Nanobody mutants against Fokinia ribonuclease HII

Target, ribonuclease HII from Fokinia: MILPNNEIERQYKTRTVIGADECGVGSLVGPVVSAAVVYDERLLSLSINDSKKLSAKKREVIYEALMNLEVEYAVGAASIDEIEKLNILNAAKLSMQRAIKMLQSPNCVTLIDGNRTIEVLDATVIPIVKGDTKSVTIAAASIIAKVTRDTIIQHMSSRYSGYKLEQNMGYATKYHIDALRRNGSTQYHRKCMLKKVLCYT

Starting nanobody (VHH): QVQLVESGGGLVQAGGSLRLSCAASGIKRWGLFMAWYRQDPGKQRALVARIIFEIFIDYDDSVKGRFTISRDNAKNTVHLQMNSLKPEDTAVYYCNAVRGRSGGNYWGQGTQVTVSS

Computed backbone of the complex, before any changes:
């Protein structure tokens, strides 16, 4: 079993290394949320895996451990309205920029998950393909983004029953699509993303 | 250890305003999911307002448009601006901070708000 490690981070040993990731691009509900984390060698002790490979309970345990270590991090988001105005891809970029800007300094190198860079003023940003499986810092960011977004969706679910948002986290499961057809969308739905999923089934 | 200290409560006439503040210590400001709850005599605490990382703000329907929650990450504080106060707003108000998905890990001691007619 191979866990994310610090091999990439070690290449920049005279600089502050930041890892960042986003959550919720494919969801029909709520904001897209990004997190940025400052590399800290203590991250290696937490056995952090890709957030998608962890149970919700294990993600919560790692999240609490990150908070107890007091790792330096930031969270950024793009609202439903911003997703509607910009589209999901540009909203995801905006959420990432917001998270990174809170932590960046002239001596920083920022590793982001994915194959495309983003522009952040006065920052060095390096895309790492499948970075959340390679970089412990990106993996930590993926946990923080996921736990934060899931918490927001759970609060939204308390206002609108019948969609099982607390289970699907806004993603287009069969039950969620069926509920949309029966009950329509809510104020928390990303209306710009509903046309495609409702037309094909 | 995490400590939450509320302030800003008191006695005010109907139609008046109060600003509640909650200072958190023992927690990094970036890790808090913060809320205000109220407790009426003989009842369980009820949510008034919640703020998650400045990203998501949720209000009880009875206070929408009158109350505003905000936070100051530099000072690790959360505020509740209470305008157009009514006698039914009289309660003990509690600051709450939560980590992760659990529904309330840390509570303040409460601050009394009394709205006279």
């Amino acid at each position: 079993m191979i866990l994310p490690n610090n091999e990439i981070e070690r290449q920049y040993k005279t600089r502050t290394v930041i890892g960042a990731d986003e959550c919720g691009v494919g969801s029909l509900v709520g904001p897209v949320v990004s997190a940025a984390v400052v590399y800290d060698e203590r991250l290696l002790s937490l056995s952090i895996n890709d957030s998608k490979k962890l149970s919700a309970k294990k993600r919560e345990v790692i999240y609490e451990a990150l908070m107890n270590l007091e790792v330096e991090y930031a969270v950024g988001a793009a609202s439903i309205d911003e997703i509607e105005k910009l589209n999901i891809l540009n909203a995801a970029k905006l959420s990432m920029q917001r998270a990174i800007k809170m932590l960046q300094s002239p001596n920083c190198v920022t590793l982001i998950d994915g194959n495309r860079t983003i522009e952040v003023l006065d920052a060095t940003v390096i895309p790492i393909v499948k970075g959340d499986t390679k970089s412990v810092t990106i993996a930590a960011a993926s946990i923080i983004a996921k736990v934060t977004r899931d918490t927001i969706i759970q609060h939204m679910s308390s206002r609108y029953s019948g969609y099982k948002l607390e289970q699907n986290m806004g993603y287009a499961t069969k039950y969620h699509i069926d509920a949309l057809r029966r009950n329509g969308s809510t104020q928390y739905h990303r209306k710009c993303m509903l046309k495609k999923v409702l037309c094909y089934t | 250890q995490v400590q939450l200290v509320e302030s800003g409560g008191g006695l005010v006439q109907a139609g008046g305003s109060l600003r509640l503040s909650c200072a958190a210590s023992g927690i990094k400001r970036w890790g808090l999911f913060m809320a205000w709850y109220r407790q009426d005599p003989g009842k369980q605490r009820a949510l008034v307002a919640r703020i998650i990382f400045e990203i998501f703000i949720d209000y009880d329907d009875s206070v929408k448009g009158r109350f505003t929650i905000s936070r100051d990450n530099a000072k690790n504080t959360v505020h509740l601006q209470m305008n157009s106060l009514k006698p039914e707003d009289t309660a003990v108000y509690y600051c709450n901070a939560v980590r992760g998905r659990s529904g309330g890990n840390y509570w303040g001691q409460g601050t009394q708000v009394t709205v006279s007619s």

The nanobody sits against a target helix bearing T148, T151, I152, H155 and M156, and the strand residues Y73, V75 and A77. CDR2 makes most of the starting contacts, while CDR3 reaches a second target helix around E60 and M67. Numbering is sequential along each chain and follows no antibody scheme. All structures and binding effects here are computed, not measured. Each mutant is made from the best design so far, called the parent sequence.

The first mutant carries F to G at position 53 and I to L at position 55, both in CDR2. F53 rests against target Y73, V75 and T148, and I55 against target P31, V75, A77 and I152. In this binder, the pair reduces predicted binding. G53 only grazes target T148 and L55 keeps only target A77, so lost hydrophobic packing is the likely cause. The parent sequence stays.

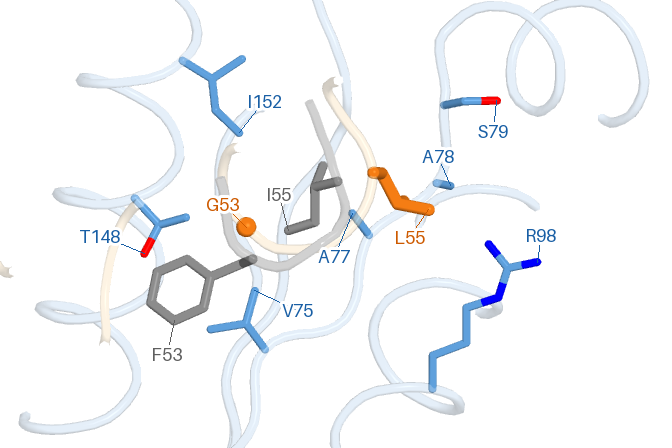
F to G at position 53 and I to L at position 55, with old side chains gray, new ones orange and target residues, including V75, A77, T148 and I152, blue. Only one of the repeated predictions is pictured each time, with dashes for its possible hydrogen bonds; only those that persist from model to model count as bonds in the text.

Next come G to R at position 31 in CDR1, which has no stable contact, and R to E at position 101 in CDR3, which lies against target E60. Predicted binding after these mutations is reduced. R31 hydrogen-bonds to the backbone of target Y73, but E101 puts a negative charge beside target E60, and repulsion may outweigh the new bond. Neither is kept.

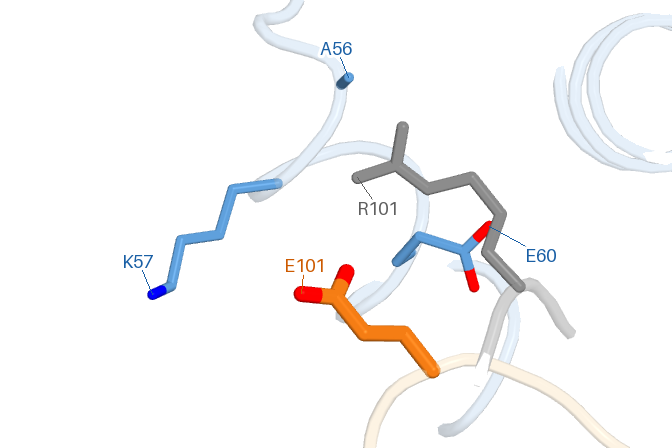
R to E at position 101 near target A56, K57 and E60, with the old binder superposed on the new pose.

W to N at position 30 in CDR1 is paired with R to L at position 99 in CDR3. W30 brushes target Y73, while R99 leans on target M67 and hydrogen-bonds to target N68. This binder is expected to bind more weakly than the parent sequence, which stays. Neither new residue holds a contact, and binder F53 leaves target Y73 and V75, an indirect loss that may matter.

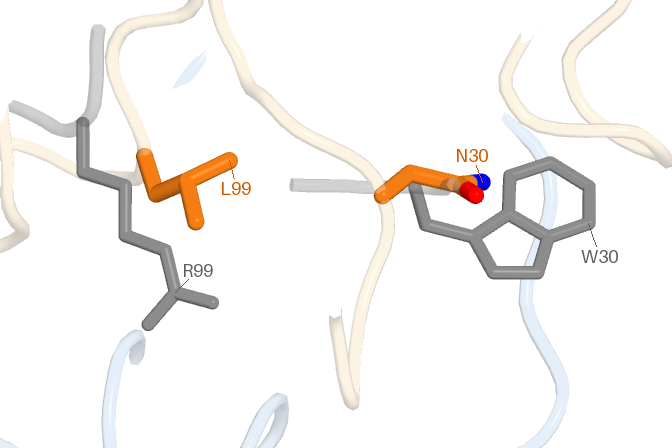
R to L at position 99 and W to N at position 30, with the old binder superposed on the new pose and no target residue near enough to draw.

Another mutant has F to L at position 53 and F to R at position 56. These CDR2 rings cover target Y73, V75 and T148, and target I152, H155 and M156, respectively. The computed effect on binding is unfavorable. L53 reaches only target V75, and R56 trades its helix contacts for packing and a hydrogen bond with target Y188. Both largely nonpolar patches probably suit a ring better. The pair is dropped.

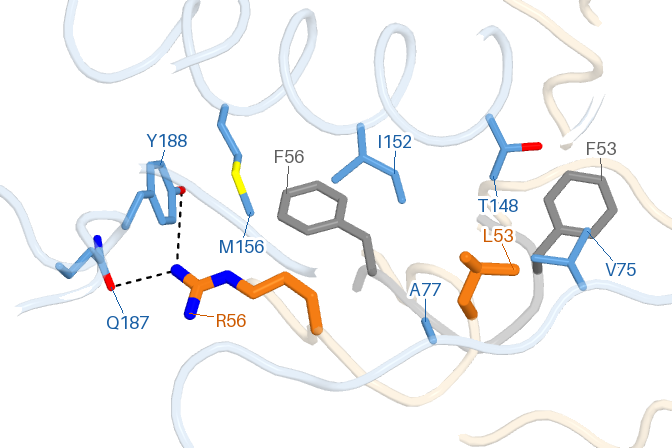
F to L at position 53 and F to R at position 56, with target V75, T148, I152, M156 and Y188.

G to D at position 31 comes with I to S at position 55. G31 has no regular partner, whereas I55 meets target P31, V75, A77 and I152. The modelled mutant should bind less avidly than the parent sequence, which stays. D31 skims target Y73 and V75, and S55 skims target S79. Serine is probably too small and polar to replace isoleucine here.

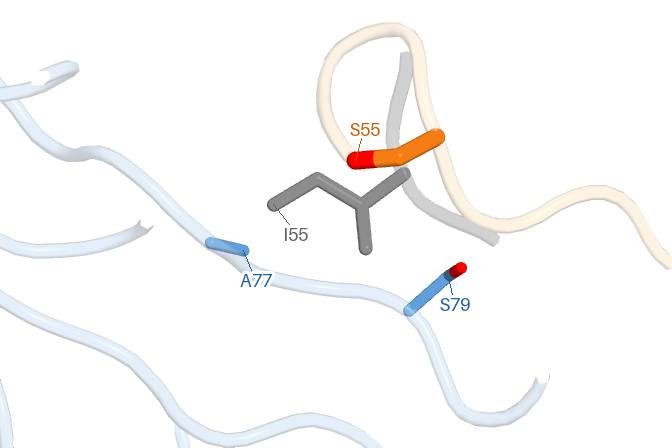
I to S at position 55 near target A77 and S79, with the old binder superposed on the new pose.

Y to T at position 59 in CDR2 accompanies R to K at position 99. The Y59 backbone hydrogen-bonds to target R159, and R99 contacts target M67 and N68. The predicted interaction keeps about the strength of the parent sequence, which stays. T59 preserves the bond, which needs no particular side chain. K99 only brushes target E64, M67 and N68, suggesting that the arginine contributes little in this pose.

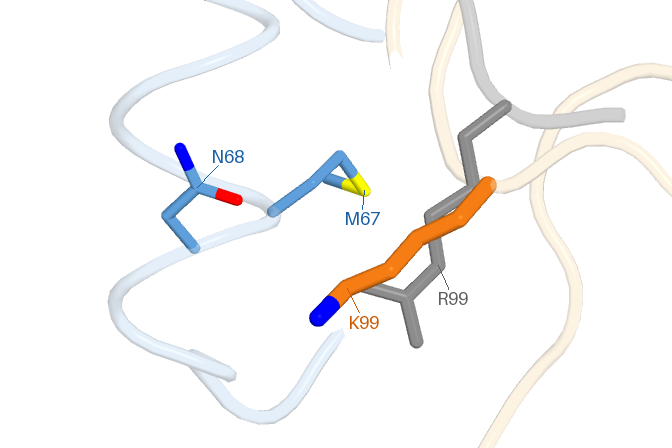
R to K at position 99 near target M67 and N68, with the old binder superposed on the new pose.

The next mutant combines R to F at position 29 in CDR1 with F to W at position 56. R29 makes no lasting contact, and F56 lies on target I152, H155 and M156. In this binder, the pair boosts predicted binding. F29 is also out of contact, while W56 covers the same helix residues, perhaps more fully with its larger ring. Binder I55 shifts from target P31 and I152 toward V33 and G76. The mutations are not tested separately, and both enter the parent sequence.

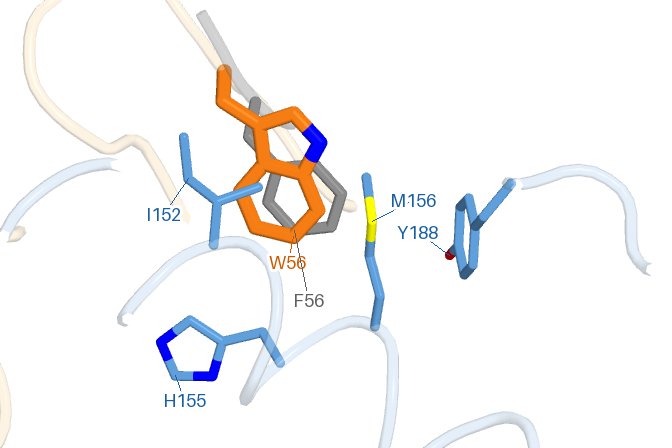
F to W at position 56, with target I152, H155, M156 and Y188.

G to D at position 31 is now paired with G to I at position 104 in CDR3. In this parent sequence the G31 backbone hydrogen-bonds to target Y73, and G104 grazes target E64. Computed binding after these mutations is reduced. D31 bonds to and lies against target Y73, but I104 finds no partner and binder I55 loses target V33, V75 and G76. Replacing either glycine may disturb how the loops sit. Neither is kept.

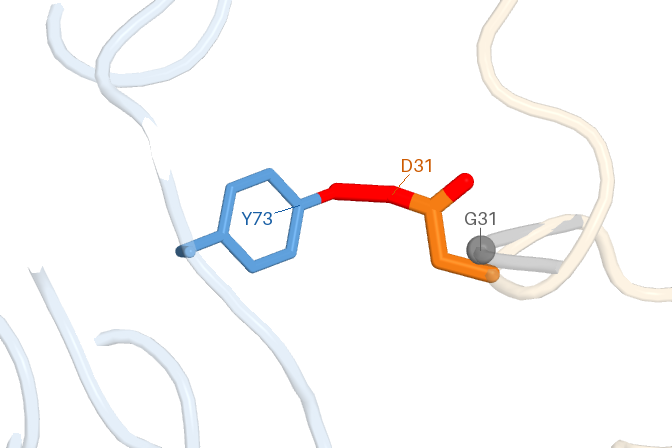
G to D at position 31 beside target Y73, with the old binder superposed on the new pose.

K to T at position 28 in CDR1 comes with S to Y at position 102 in CDR3. K28 lightly touches target M67 and E70, and S102 lightly touches target E60. This binder is predicted to bind more strongly than the parent sequence. T28 settles against target M67, Y102 spreads over target A56, K57 and E60, and the backbones of binder Y102 and G103 hydrogen-bond to that glutamate. The ring plausibly covers helix surface that serine cannot reach. Both mutations are carried forward.

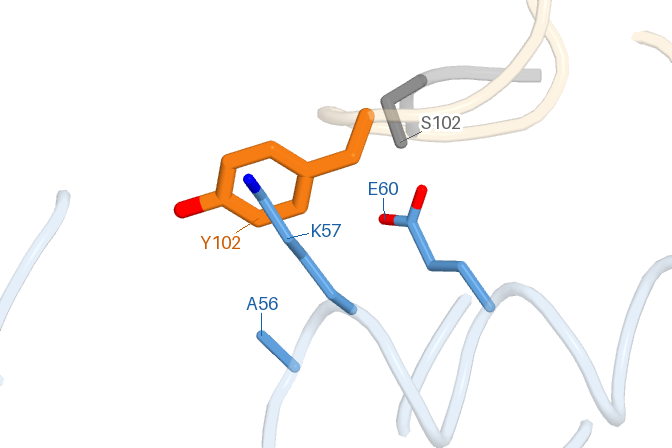
S to Y at position 102, with target A56, K57 and E60.

D to Q at position 58 and Y to D at position 59 alter neighbors in CDR2. Both old residues engage target R159, D58 by a salt bridge and Y59 by a backbone hydrogen bond. The computed effect on binding is about null. Q58 merely skims target H155 and Y188, and D59 skims target R159, so the lost bonds seem dispensable. The parent sequence stays.

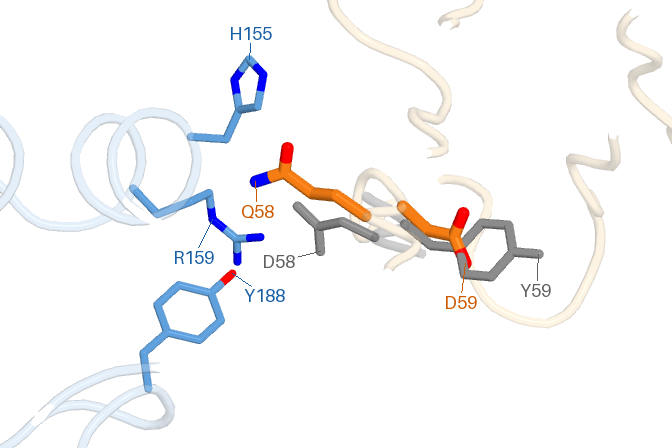
D to Q at position 58 and Y to D at position 59, with target H155, R159 and Y188.

R to H at position 50 in CDR2 is paired with Y to Q at position 102. R50 touches and hydrogen-bonds to target H155, and Y102 covers target A56, K57 and E60. The modelled mutant should bind less avidly than the parent sequence, which stays. H50 still touches target H155 but without the bond, and Q102 retains only the backbone bond to target E60. Losing the ring's packing is a plausible cost.

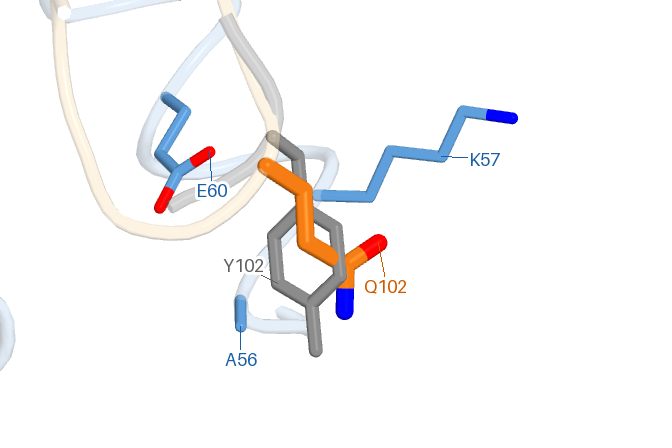
Y to Q at position 102, with target A56, K57 and E60.

Y to E at position 59 accompanies R to I at position 99. Y59 has its backbone bond to target R159, while R99 now lies along target Y63, E64 and M67 and forms a salt bridge with E64. The predicted interaction roughly keeps the strength of the parent sequence, which stays. E59 preserves the bond and I99 still meets target Y63 and E64, so the salt bridge appears inessential.

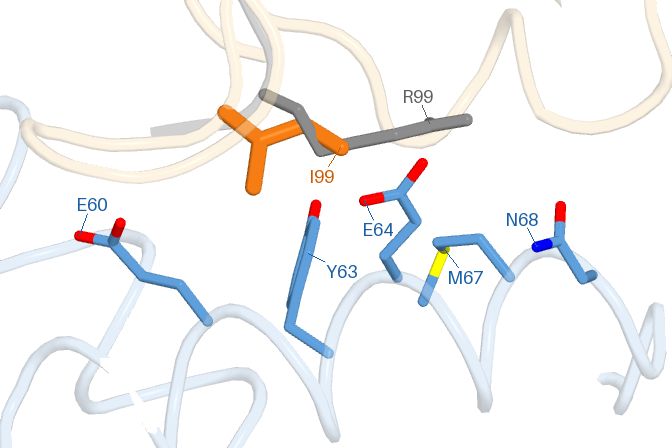
R to I at position 99, with target E60, Y63, E64, M67 and N68.

Next are G to A at position 31 and R to K at position 99. The G31 backbone now hydrogen-bonds to target Y63 and Y73, and R99 contacts target Y63, E64 and M67. In this binder, the pair reduces predicted binding. A31 loses both bonds, and K99 trades the arginine's contacts for a hydrogen bond to target N68. Lysine is tolerated in an earlier parent sequence, which hints that the added methyl at 31 hinders close backbone approach. Neither is kept.

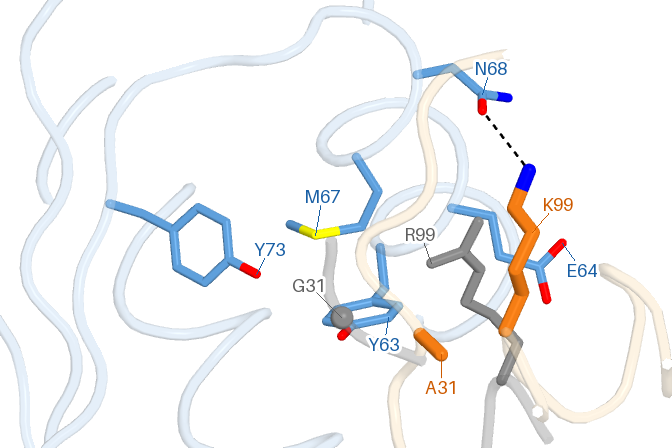
G to A at position 31 and R to K at position 99, with target Y63, E64, M67, N68 and Y73.

F to L at position 33 in CDR1 comes with Y to H at position 102. F33 rests on target Y63 and T151, and Y102 on target A56, K57 and E60. Predicted binding after these mutations is sharply reduced. L33 only grazes target T151, H102 only grazes target E60, and the backbones of binder residues 102 and 103 lose their bonds to it. Both smaller side chains probably leave surface uncovered. The parent sequence stays.

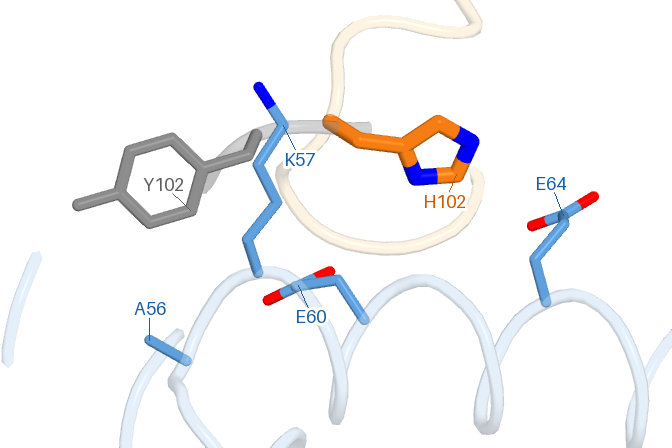
Y to H at position 102, with target A56, K57, E60 and E64.

R to P at position 50 is paired with Y to F at position 102. R50 lies against and bonds to target H155, while Y102 covers target A56, K57 and E60. This binder is expected to bind more strongly than the parent sequence. F102 keeps the tyrosine's contacts, so the hydroxyl seems unnecessary. P50 touches target H155 without a hydrogen bond, and binder L47 joins it, perhaps because the compact proline leaves room. Binder F33 also gains target T148, and binder D58 bonds to target Y188. Both mutations are carried forward.

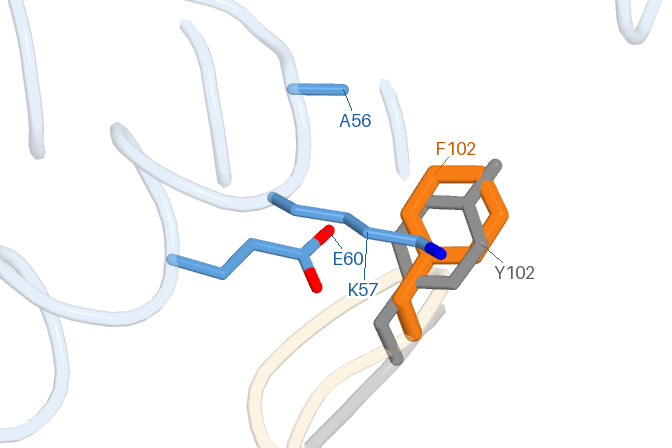
Y to F at position 102, with target A56, K57 and E60.

Another mutant has A to Y at position 35 in CDR1 and F to Y at position 53. A35 brushes target H155, and F53 sits on target Y73, V75 and T148. The computed effect on binding is unfavorable. Y35 touches and bonds to target H155, and Y53 keeps the ring contacts while adding hydrogen bonds to target Y63 and Y73. These gains do not explain the result, though binder F33 loses target V147 and T148 and binder L47 loses target H155, possibly through crowding. The pair is dropped.

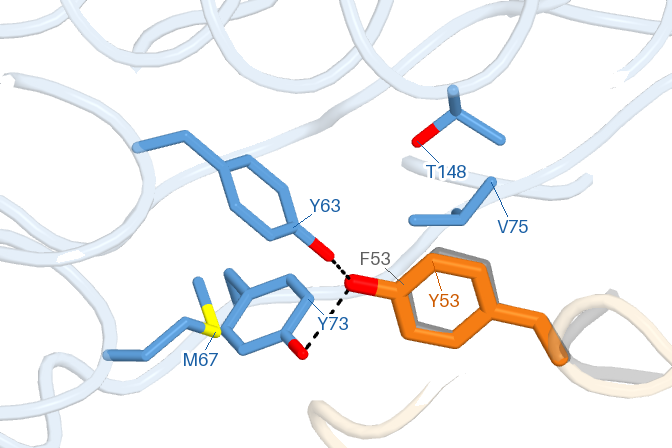
F to Y at position 53, with target Y63, M67, Y73, V75 and T148.

F to V at position 53 comes with F to R at position 102. F53 covers target Y73, V75 and T148, and F102 covers target A56, K57 and E60. The modelled mutant should bind far less avidly than the parent sequence, which stays. V53 retains only target V75, and R102 only the backbone bond to target E60, forming no salt bridge. Losing aromatic packing at both sites is the likely reason.

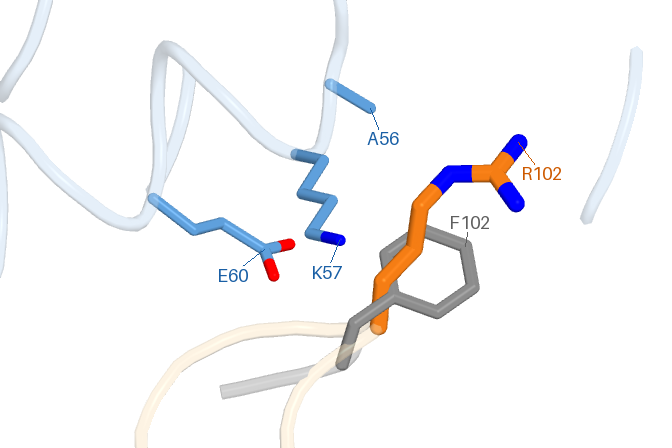
F to R at position 102, with target A56, K57 and E60.

The best design overall carries K to T at position 28, R to F at position 29, R to P at position 50, F to W at position 56 and S to F at position 102. Its modelled interface is confident, and it is predicted to bind far better than the starting nanobody.

Final sequence: QVQLVESGGGLVQAGGSLRLSCAASGITFWGLFMAWYRQDPGKQRALVAPIIFEIWIDYDDSVKGRFTISRDNAKNTVHLQMNSLKPEDTAVYYCNAVRGRFGGNYWGQGTQVTVSS

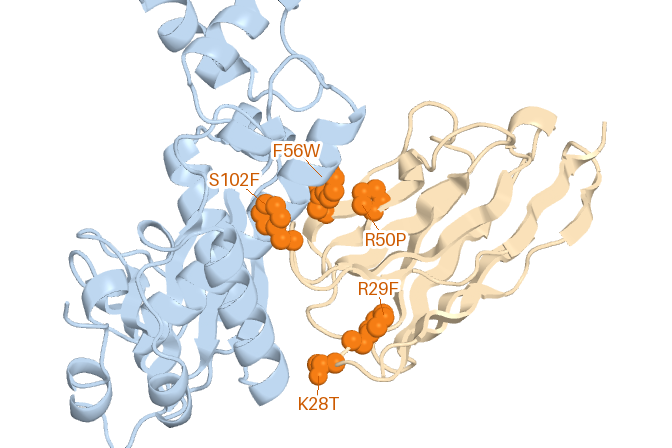
The final complex, with the target pale blue, the binder pale orange and side chains that differ from the start as orange spheres.

The predictions favor broad hydrophobic and aromatic contact, although paired mutations leave individual contributions uncertain. Binder F33 and F53 bridge the target's Y63 and T148 region and its Y73 and V75 strand, I55 covers target V33 and V75 to A77, and W56 covers target I152, H155 and M156. Position 102 does best with phenylalanine or tyrosine against target A56, K57 and E60. Glycine at 31 allows backbone bonds to target Y63 and Y73, proline suits position 50 beside target H155, and R101 reaches target D150, Q154, E166 and M169. Positions 58, 59 and 99 appear more tolerant.

The predictions argue against smaller or more polar replacements for these rings and I55, any tested side chain at 31, a negative charge at 101 near target E60, and added hydrogen bonds that come at the expense of existing packing.